Target, Hpt protein from Sediminispirochaeta (possibly a single domain of it): MRCMETIIHFDAAESALRLDRETLLMLLDAFFSTREDYIKPIKGAIESRDAEALRSEAHRLKGAANNLRVTKIGTLAQTLEKSSSDADPSLLLSTLEQIEVSFSAGEKELSVLKSEV

Starting antibody Fv, with the heavy chain (HC) and light chain (LC) each numbered sequentially: VH: EVQLQESGPSLVKPSQTLSLTCSVTGDSVSSGIWSWIRKFPGNKLEYMGYIFGAGTTAYHPSLKSRISITRDTSKNQYYLQLNSVTTEDTATYYCASLTGEVWGAGTTVTVSS VL: DIVLTQSPATLSVTPGDSVSLSCRASQSISHLLHWYQQKSHESPRLLIKYATQSLSGIPSRFSGSGSGTDFTLSINSVETEDFGMYFCQQLFSFPLTFGGGTKLEIK

Predicted structure:
Amino acid sequence: MRCMETIIHFDAAESALRLDRETLLMLLDAFFSTREDYIKPIKGAIESRDAEALRSEAHRLKGAANNLRVTKIGTLAQTLEKSSSDADPSLLLSTLEQIEVSFSAGEKELSVLKSEV
Amino acid sequence: EVQLQESGPSLVKPSQTLSLTCSVTGDSVSSGIWSWIRKFPGNKLEYMGYIFGAGTTAYHPSLKSRISITRDTSKNQYYLQLNSVTTEDTATYYCASLTGEVWGAGTTVTVSS
Amino acid sequence: DIVLTQSPATLSVTPGDSVSLSCRASQSISHLLHWYQQKSHESPRLLIKYATQSLSGIPSRFSGSGSGTDFTLSINSVETEDFGMYFCQQLFSFPLTFGGGTKLEIK
């Protein structure tokens, strides 16, 4: 059984953004509830082999995730951002699958955090 | 003291792009989180979206295909762009801080032929 | 989307009356609700944060209570300057949403 990796580094985000708990929960809710706004363009770029679109959309996801200290998603997005124009699409889709799993795990963490409010 | 002021056109034709500016004084755009909110005729308010000083945005799902929120830290401004407007976009538009502590005065935009 | 239902739509009172305005959420939003006042030709003003938190510069006659789905803004001894629109806003789930408002008017 693998160790559960924390998706949301809440205390770090709260400190770095200098936000109260309630405001940070709202911002995290916005990030996770709009996940398809990141996933769909990235998937489209991989499938169409559009390397510049992939870099741009991966950079956008990386920025949003790291800003909120959702660093697993940020790291995976950076892998896509730095991928070569010749990268195997199946490898890129595997990385995107890890991003989707991380979004789902983070949504569960967020649900627990919101229940403790 | 933080102050926000909207500027832009009061009349826009259908299918055009609505572009508004929010000028921020008393705080740096780069250090806050800033929003656009609109109030329709009949007193219905809609939270359109927000932008971090670093540039990250979140948009209302019903608007995401048409909306863009950007900022210019050197001018201490942030912007709303709403594409392909219809008469249903007629509203008073407000810039505001993320959680509503500070609001601009509002600017009324009419979408009409 | 979380729907906020404000009642009554209009509340007619005499200055000096004490009143309560209701906001009901379509699901639990914990304490994550703001109250705003908007007078004619003005922008909204934040009165109460997170259901119950008072703010500097807001008269103490304004107070908030409730959690979960049922919230109340109370105005103890209404003054003539208090007439106008009152809105609630939930901050629990994106997209953030507002109630339809209550108009407080002179009887």

All structures and binding outcomes described here were predicted by computation, not measured.

## Variant 1

The combination of HC F52L, LC L91V and LC F92M was predicted to strengthen the interaction with the target. In CDR-H2, F52 had rested against target L17, L27 and N67, which leucine only grazed. In CDR-L3, position 91 stayed at the fringe of target M26, and M92 lost the backbone hydrogen bond and packing with target K114. Elsewhere, HC Y50 gained contact with target M26 and LC Y50 a hydrogen bond to target D20. With losses accompanying these gains, the contacts did not clearly explain the improvement. This variant became the template.

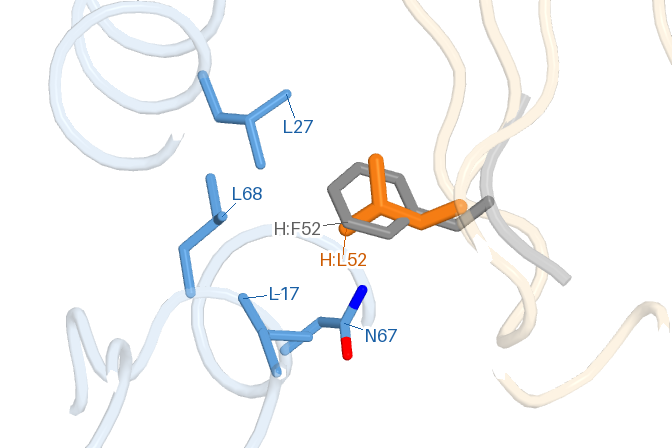
HC F52L beside target L17, L27, N67 and L68, with the old side chain in gray, the new one in orange and target residues in blue. Each close-up shows one of several predicted models, with close polar atoms joined by dashes; the description keeps to bonds found in a majority of the models.

## Variant 2

HC Y50D, LC Y50A and LC S93T, applied to the template, yielded a far looser predicted binder. HC Y50 had covered target M26, L27 and A30, whereas aspartate scarcely reached L27, probably leaving a charge beside a nonpolar patch. In CDR-L2, alanine kept contact with target E22 but could not hydrogen-bond to D20. LC position 93 remained peripheral. The template was retained.

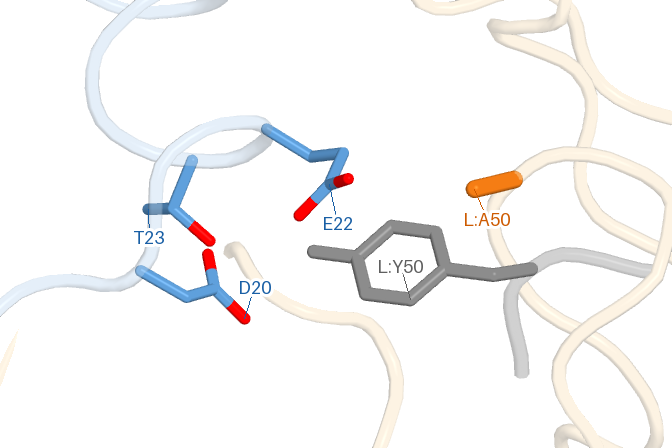
LC Y50A with target D20, E22 and T23.

## Variant 3

Under HC S31R, HC T57I and LC S30I, the modelled interface became weaker. HC R31 made no stable target contact, and HC I57, like threonine, only brushed target Y38. LC I30 in CDR-L1 gained packing against target V117, but HC Y50 lost target M26 and LC H31 lost its hydrogen bond to target E22. These indirect losses may have outweighed the gain, and the changes were dropped.

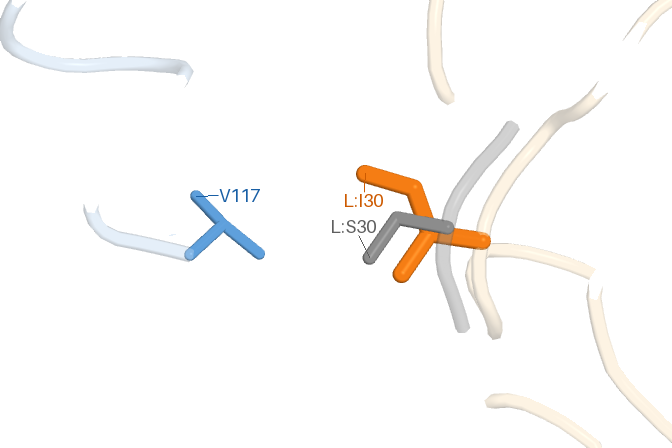
LC S30I with target V117.

## Variant 4

Together, HC A54M, LC M92G and LC F94Y left the predicted interaction essentially unchanged. HC M54 reached target N67, while LC G92 replaced a methionine that had made only marginal contacts. LC Y94 preserved the backbone hydrogen bond to target D29 and lay against D29, A30 and T34, suggesting that either aromatic ring could fit there. The added contacts brought no net benefit, so the template was kept.

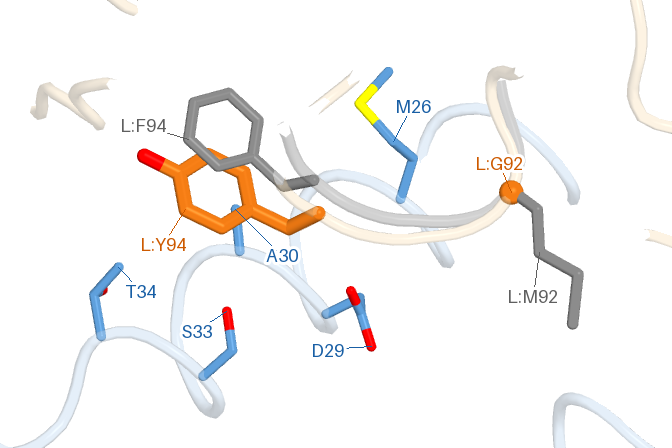
LC F94Y and LC M92G with target M26, D29, A30, S33 and T34.

## Variant 5

Introducing HC L52K, HC T57I and LC L32N gave a much looser binder in the predictions. HC K52 contacted target L17 but brought a charge into a leucine-rich area. LC L32 had fitted against target E22 and V117, and the polar asparagine retained only a slight touch on E22. HC I57 stayed peripheral, while neighbouring T56 lost target A64. Poorer nonpolar packing was a plausible cause. None of the changes was kept.

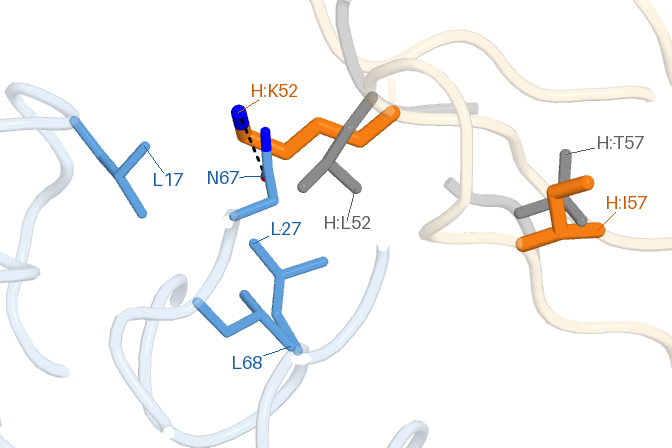
HC L52K and HC T57I, shown with target L17, L27, N67 and L68.

## Variant 6

With HC Y50W and HC L52Q, the computed interface became stronger. Tryptophan lay against target L27 and A30, without the M26 contact that tyrosine had made. Glutamine, like leucine, only skimmed target L27, N67 and L68, and LC M92 gained contact with target K114. The larger indole ring may have covered the nonpolar helix face better, although the contacts alone did not show this. Both changes entered the template.

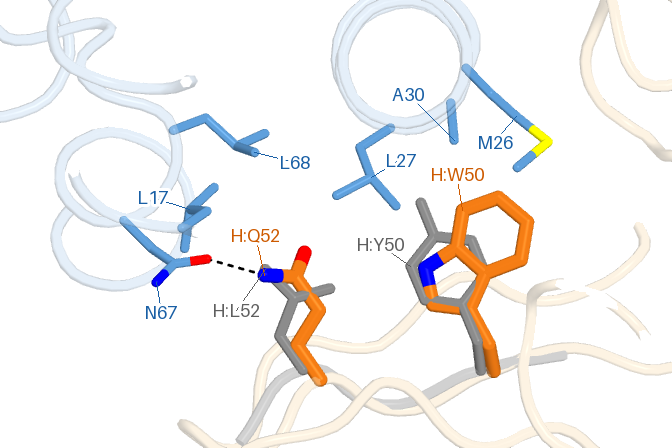
HC Y50W and HC L52Q with target L17, M26, L27, A30, N67 and L68.

## Variant 7

The set of HC Q52F, LC V91F and LC M92F strengthened the predicted interaction. The restored HC F52 settled against target L27, N67 and L68, and the restored LC F92 recovered the backbone hydrogen bond to target K114. LC F91 reached target T23 and M26, which valine had not properly engaged, while HC L98 lost M26. The rings probably filled space left by the smaller side chains, though their contributions could not be separated. This variant became the template.

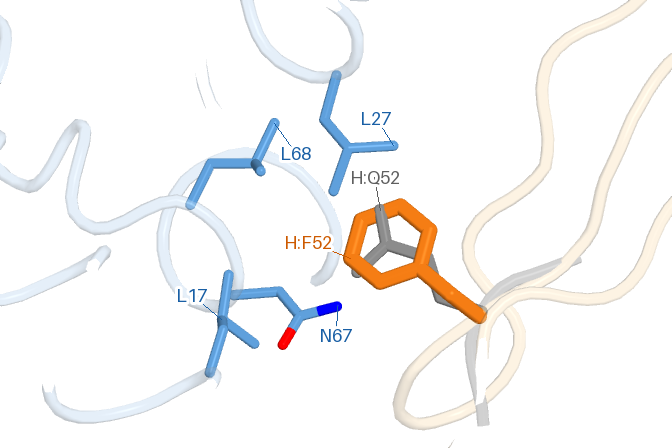
HC Q52F with target L17, L27, N67 and L68.

## Variant 8

HC T57I, LC S93K and LC F94P, applied to the new template, yielded a far looser predicted binder. Proline still contacted target D29 and A30 and added M26, but lost T34 and the backbone hydrogen bond to D29, consistent with its lack of an amide hydrogen. LC K93 and HC I57 offered little or no contact. Both LC S30 and LC L32 also lost their hold on target V117. The template stood.

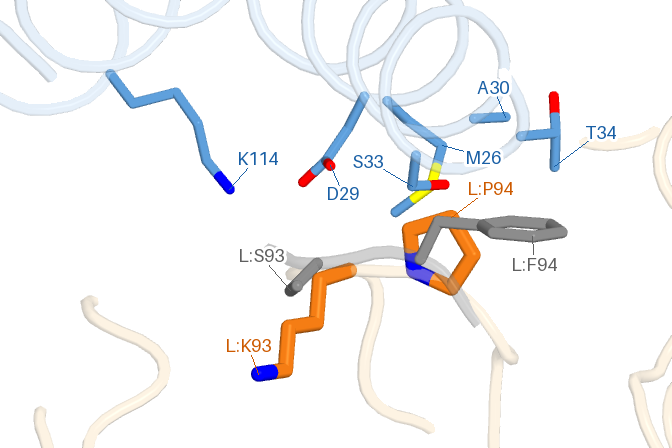
LC F94P and LC S93K with target M26, D29, A30, S33, T34 and K114.

## Variant 9

Under LC L32N and LC F91S, the modelled interface weakened. Asparagine again gave up the packing against target E22 and V117, and serine was too short to replace the ring against target T23 and M26. HC L98 regained M26, but LC S30 lost its hydrogen bond to the V117 backbone. Small polar residues appeared to suit this pair of sites poorly, and neither change was kept.

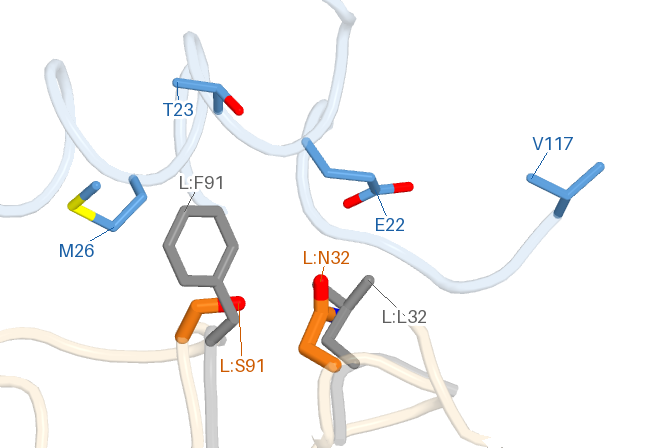
LC F91S and LC L32N with target E22, T23, M26 and V117.

## Variant 10

Pairing HC L98F with LC S93L made little difference to the predicted interaction. In CDR-H3, F98 pressed against target T23, M26 and L27, where leucine had made only light contact, but HC F52 lost target N67. LC L93 remained as peripheral as serine. The gain and loss may have offset each other, and the template was retained.

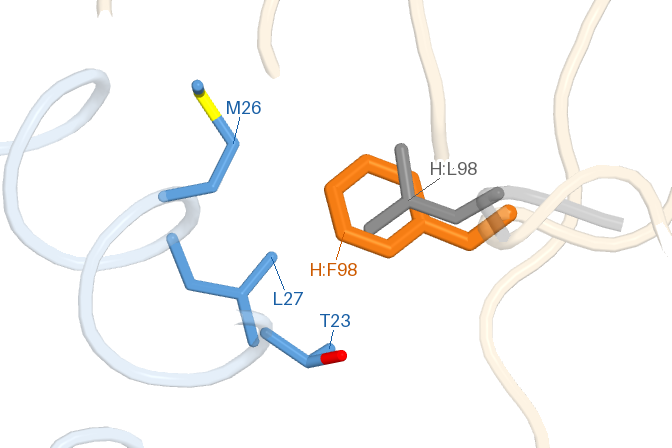
HC L98F with target T23, M26 and L27.

## Variant 11

The changes HC W50Y, LC S30L and LC H31N produced a looser computed binder. In this template, HC W50 spanned target M26, L27 and A30, and tyrosine kept only the latter two. LC L30 exchanged a hydrogen bond to the target V117 backbone for side-chain packing, while LC N31 and L32 lost close contact with V117. New contacts from HC F52 and L98 apparently did not compensate. The changes were discarded.

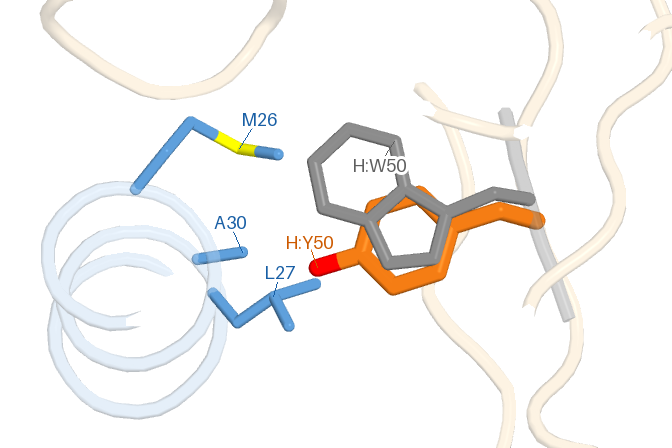
HC W50Y with target M26, L27 and A30.

## Variant 12

With HC T56I, LC F91L and LC L96R, the predicted interface became much weaker. HC I56 still contacted target A64 and N67 but had no hydroxyl for the hydrogen bond to N67, and HC F52 lost N67 and L68. LC L91 fell short of target T23 and only grazed M26. LC R96 kept contact with M26, which HC W50 lost, and its charge was probably unwelcome beside that methionine. The template was unchanged.

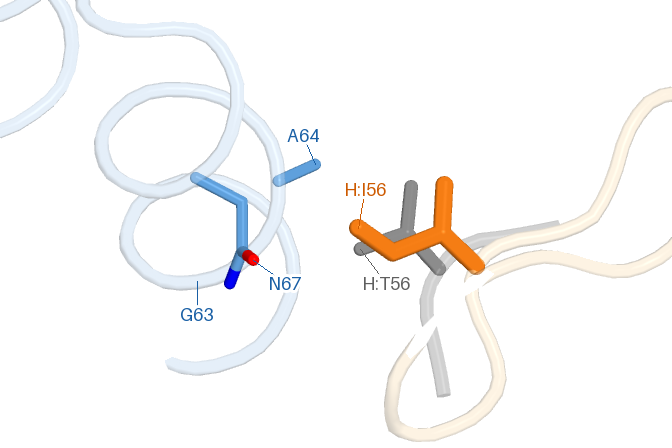
HC T56I with target G63, A64 and N67.

## Variant 13

Combining LC Y50N, LC F92W and LC F94Q greatly weakened the modelled interaction. LC N50 lost the hydrogen bond to target D20 and most contact with E22. LC W92 preserved the interactions with target K114 and added V117. LC Q94 kept the backbone hydrogen bond to target D29, but traded packing against D29 and T34 for M26. Several HC contacts also disappeared. Removal of the two rings seemed the likelier cause, and the template was kept.

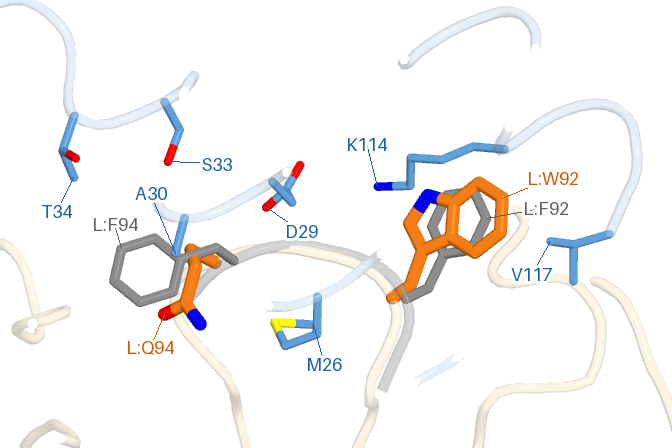
LC F94Q and LC F92W with target M26, D29, A30, S33, T34, K114 and V117.

## Variant 14

HC F52M, LC F94I and LC L96I, applied together, yielded a looser predicted binder. HC M52 held target L27 but not N67 or L68. LC I94 retained the backbone hydrogen bond to target D29, yet its packing shrank to A30. LC I96 contacted target M26 as leucine had. Hydrophobicity alone apparently did not substitute for the breadth of the rings, and the changes were not adopted.

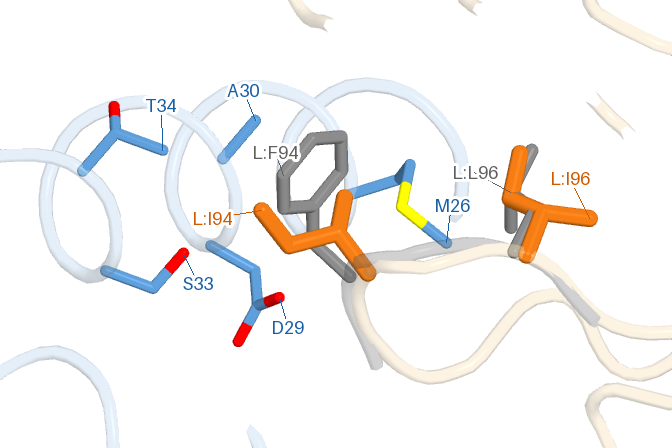
LC F94I and LC L96I with target M26, D29, A30, S33 and T34.

## Variant 15

Under HC F52L and LC F92V, the computed interface became weaker. Leucine only skimmed target L27, N67 and L68, and valine lost both the packing and the backbone hydrogen bond with target K114. LC S30 and H31 also disengaged from target V117. Similar changes had accompanied an improvement in variant 1, so the value of these rings probably depended on their surroundings, which now included HC W50 and LC F91. The template was retained.

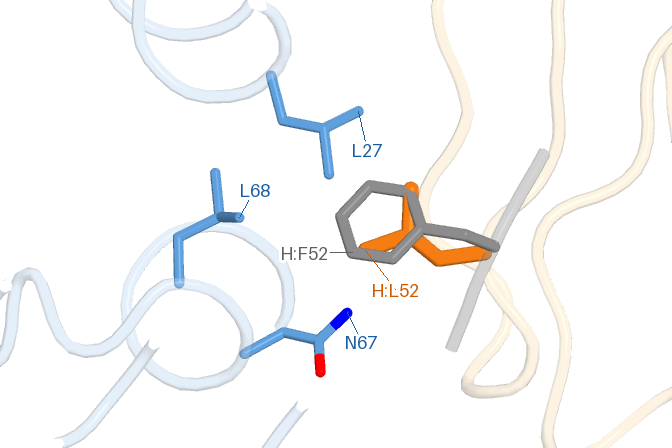
HC F52L with target L27, N67 and L68.

## Variant 16

The combination of LC S30T, LC Y50G and LC F91Y was predicted to weaken the interaction. LC T30 lost the hydrogen bond to the target V117 backbone, and LC G50 lost all stable contact, including that with target D20 and E22. LC Y91 left target T23 and M26 to hydrogen-bond with E22, perhaps drawn by its hydroxyl toward the vacated space. The changes were not kept.

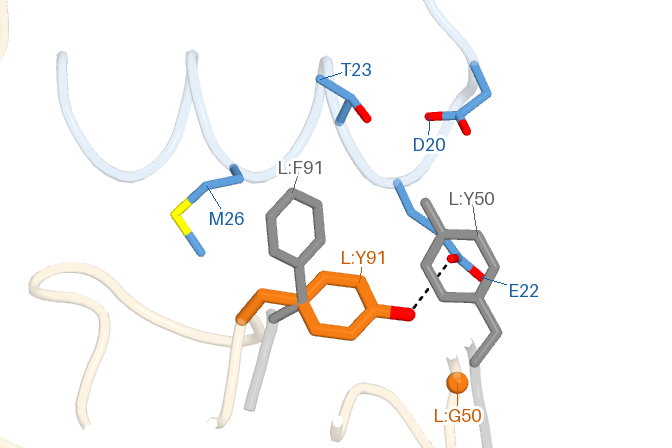
LC F91Y and LC Y50G with target D20, E22, T23 and M26.

## Final design and target preferences

The best design was variant 7, which was predicted to bind far better than the starting Fv and had a confidently modelled interface. It differed from the start only by HC Y50W and LC L91F.

Final sequence: VH: EVQLQESGPSLVKPSQTLSLTCSVTGDSVSSGIWSWIRKFPGNKLEYMGWIFGAGTTAYHPSLKSRISITRDTSKNQYYLQLNSVTTEDTATYYCASLTGEVWGAGTTVTVSS VL: DIVLTQSPATLSVTPGDSVSLSCRASQSISHLLHWYQQKSHESPRLLIKYATQSLSGIPSRFSGSGSGTDFTLSINSVETEDFGMYFCQQFFSFPLTFGGGTKLEIK

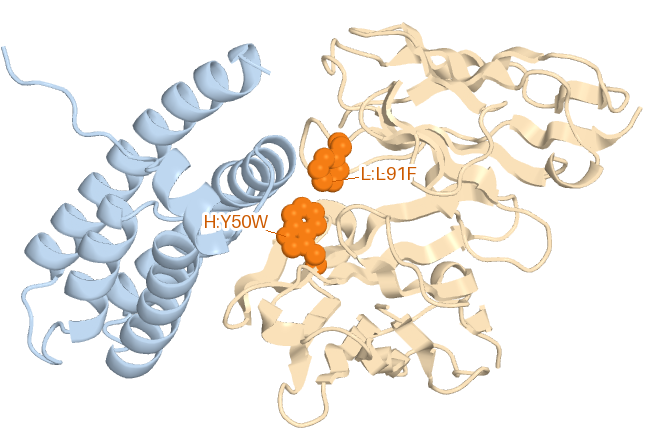
The whole final complex, with the target in pale blue, the binder in pale orange and side chains that differ from the start as orange spheres.

Because every variant combined changes, preferences at single positions remained inferences. The predictions favored broad aromatic coverage of the target helix running from T23 to T34: HC W50 over M26, L27 and A30, LC F91 over T23 and M26, and LC F94, or possibly tyrosine, over D29, A30 and T34. In that setting they also favored HC F52 against target L27, N67 and L68, and LC F92 against target K114. Aliphatic side chains completed the surface, with LC L32 at target E22 and V117, LC L96 at target M26, and the unvaried HC I33 at target L19 and L27.

The favored polar contacts joined LC Y50 to target D20, LC S30 to the target V117 backbone, HC T56 to target N67, and the backbone of LC 92 and 94 to target K114 and D29, respectively. HC K64, also unvaried, formed a salt bridge with target D37.

The predictions disfavored variants with charges at HC 50, HC 52 or LC 96, proline or other non-aromatic residues at LC 94, asparagine at LC 32, or loss of the LC Y50 ring. Variants adding bulk at HC 54, HC 57, HC 98 or LC 93 brought no predicted gain.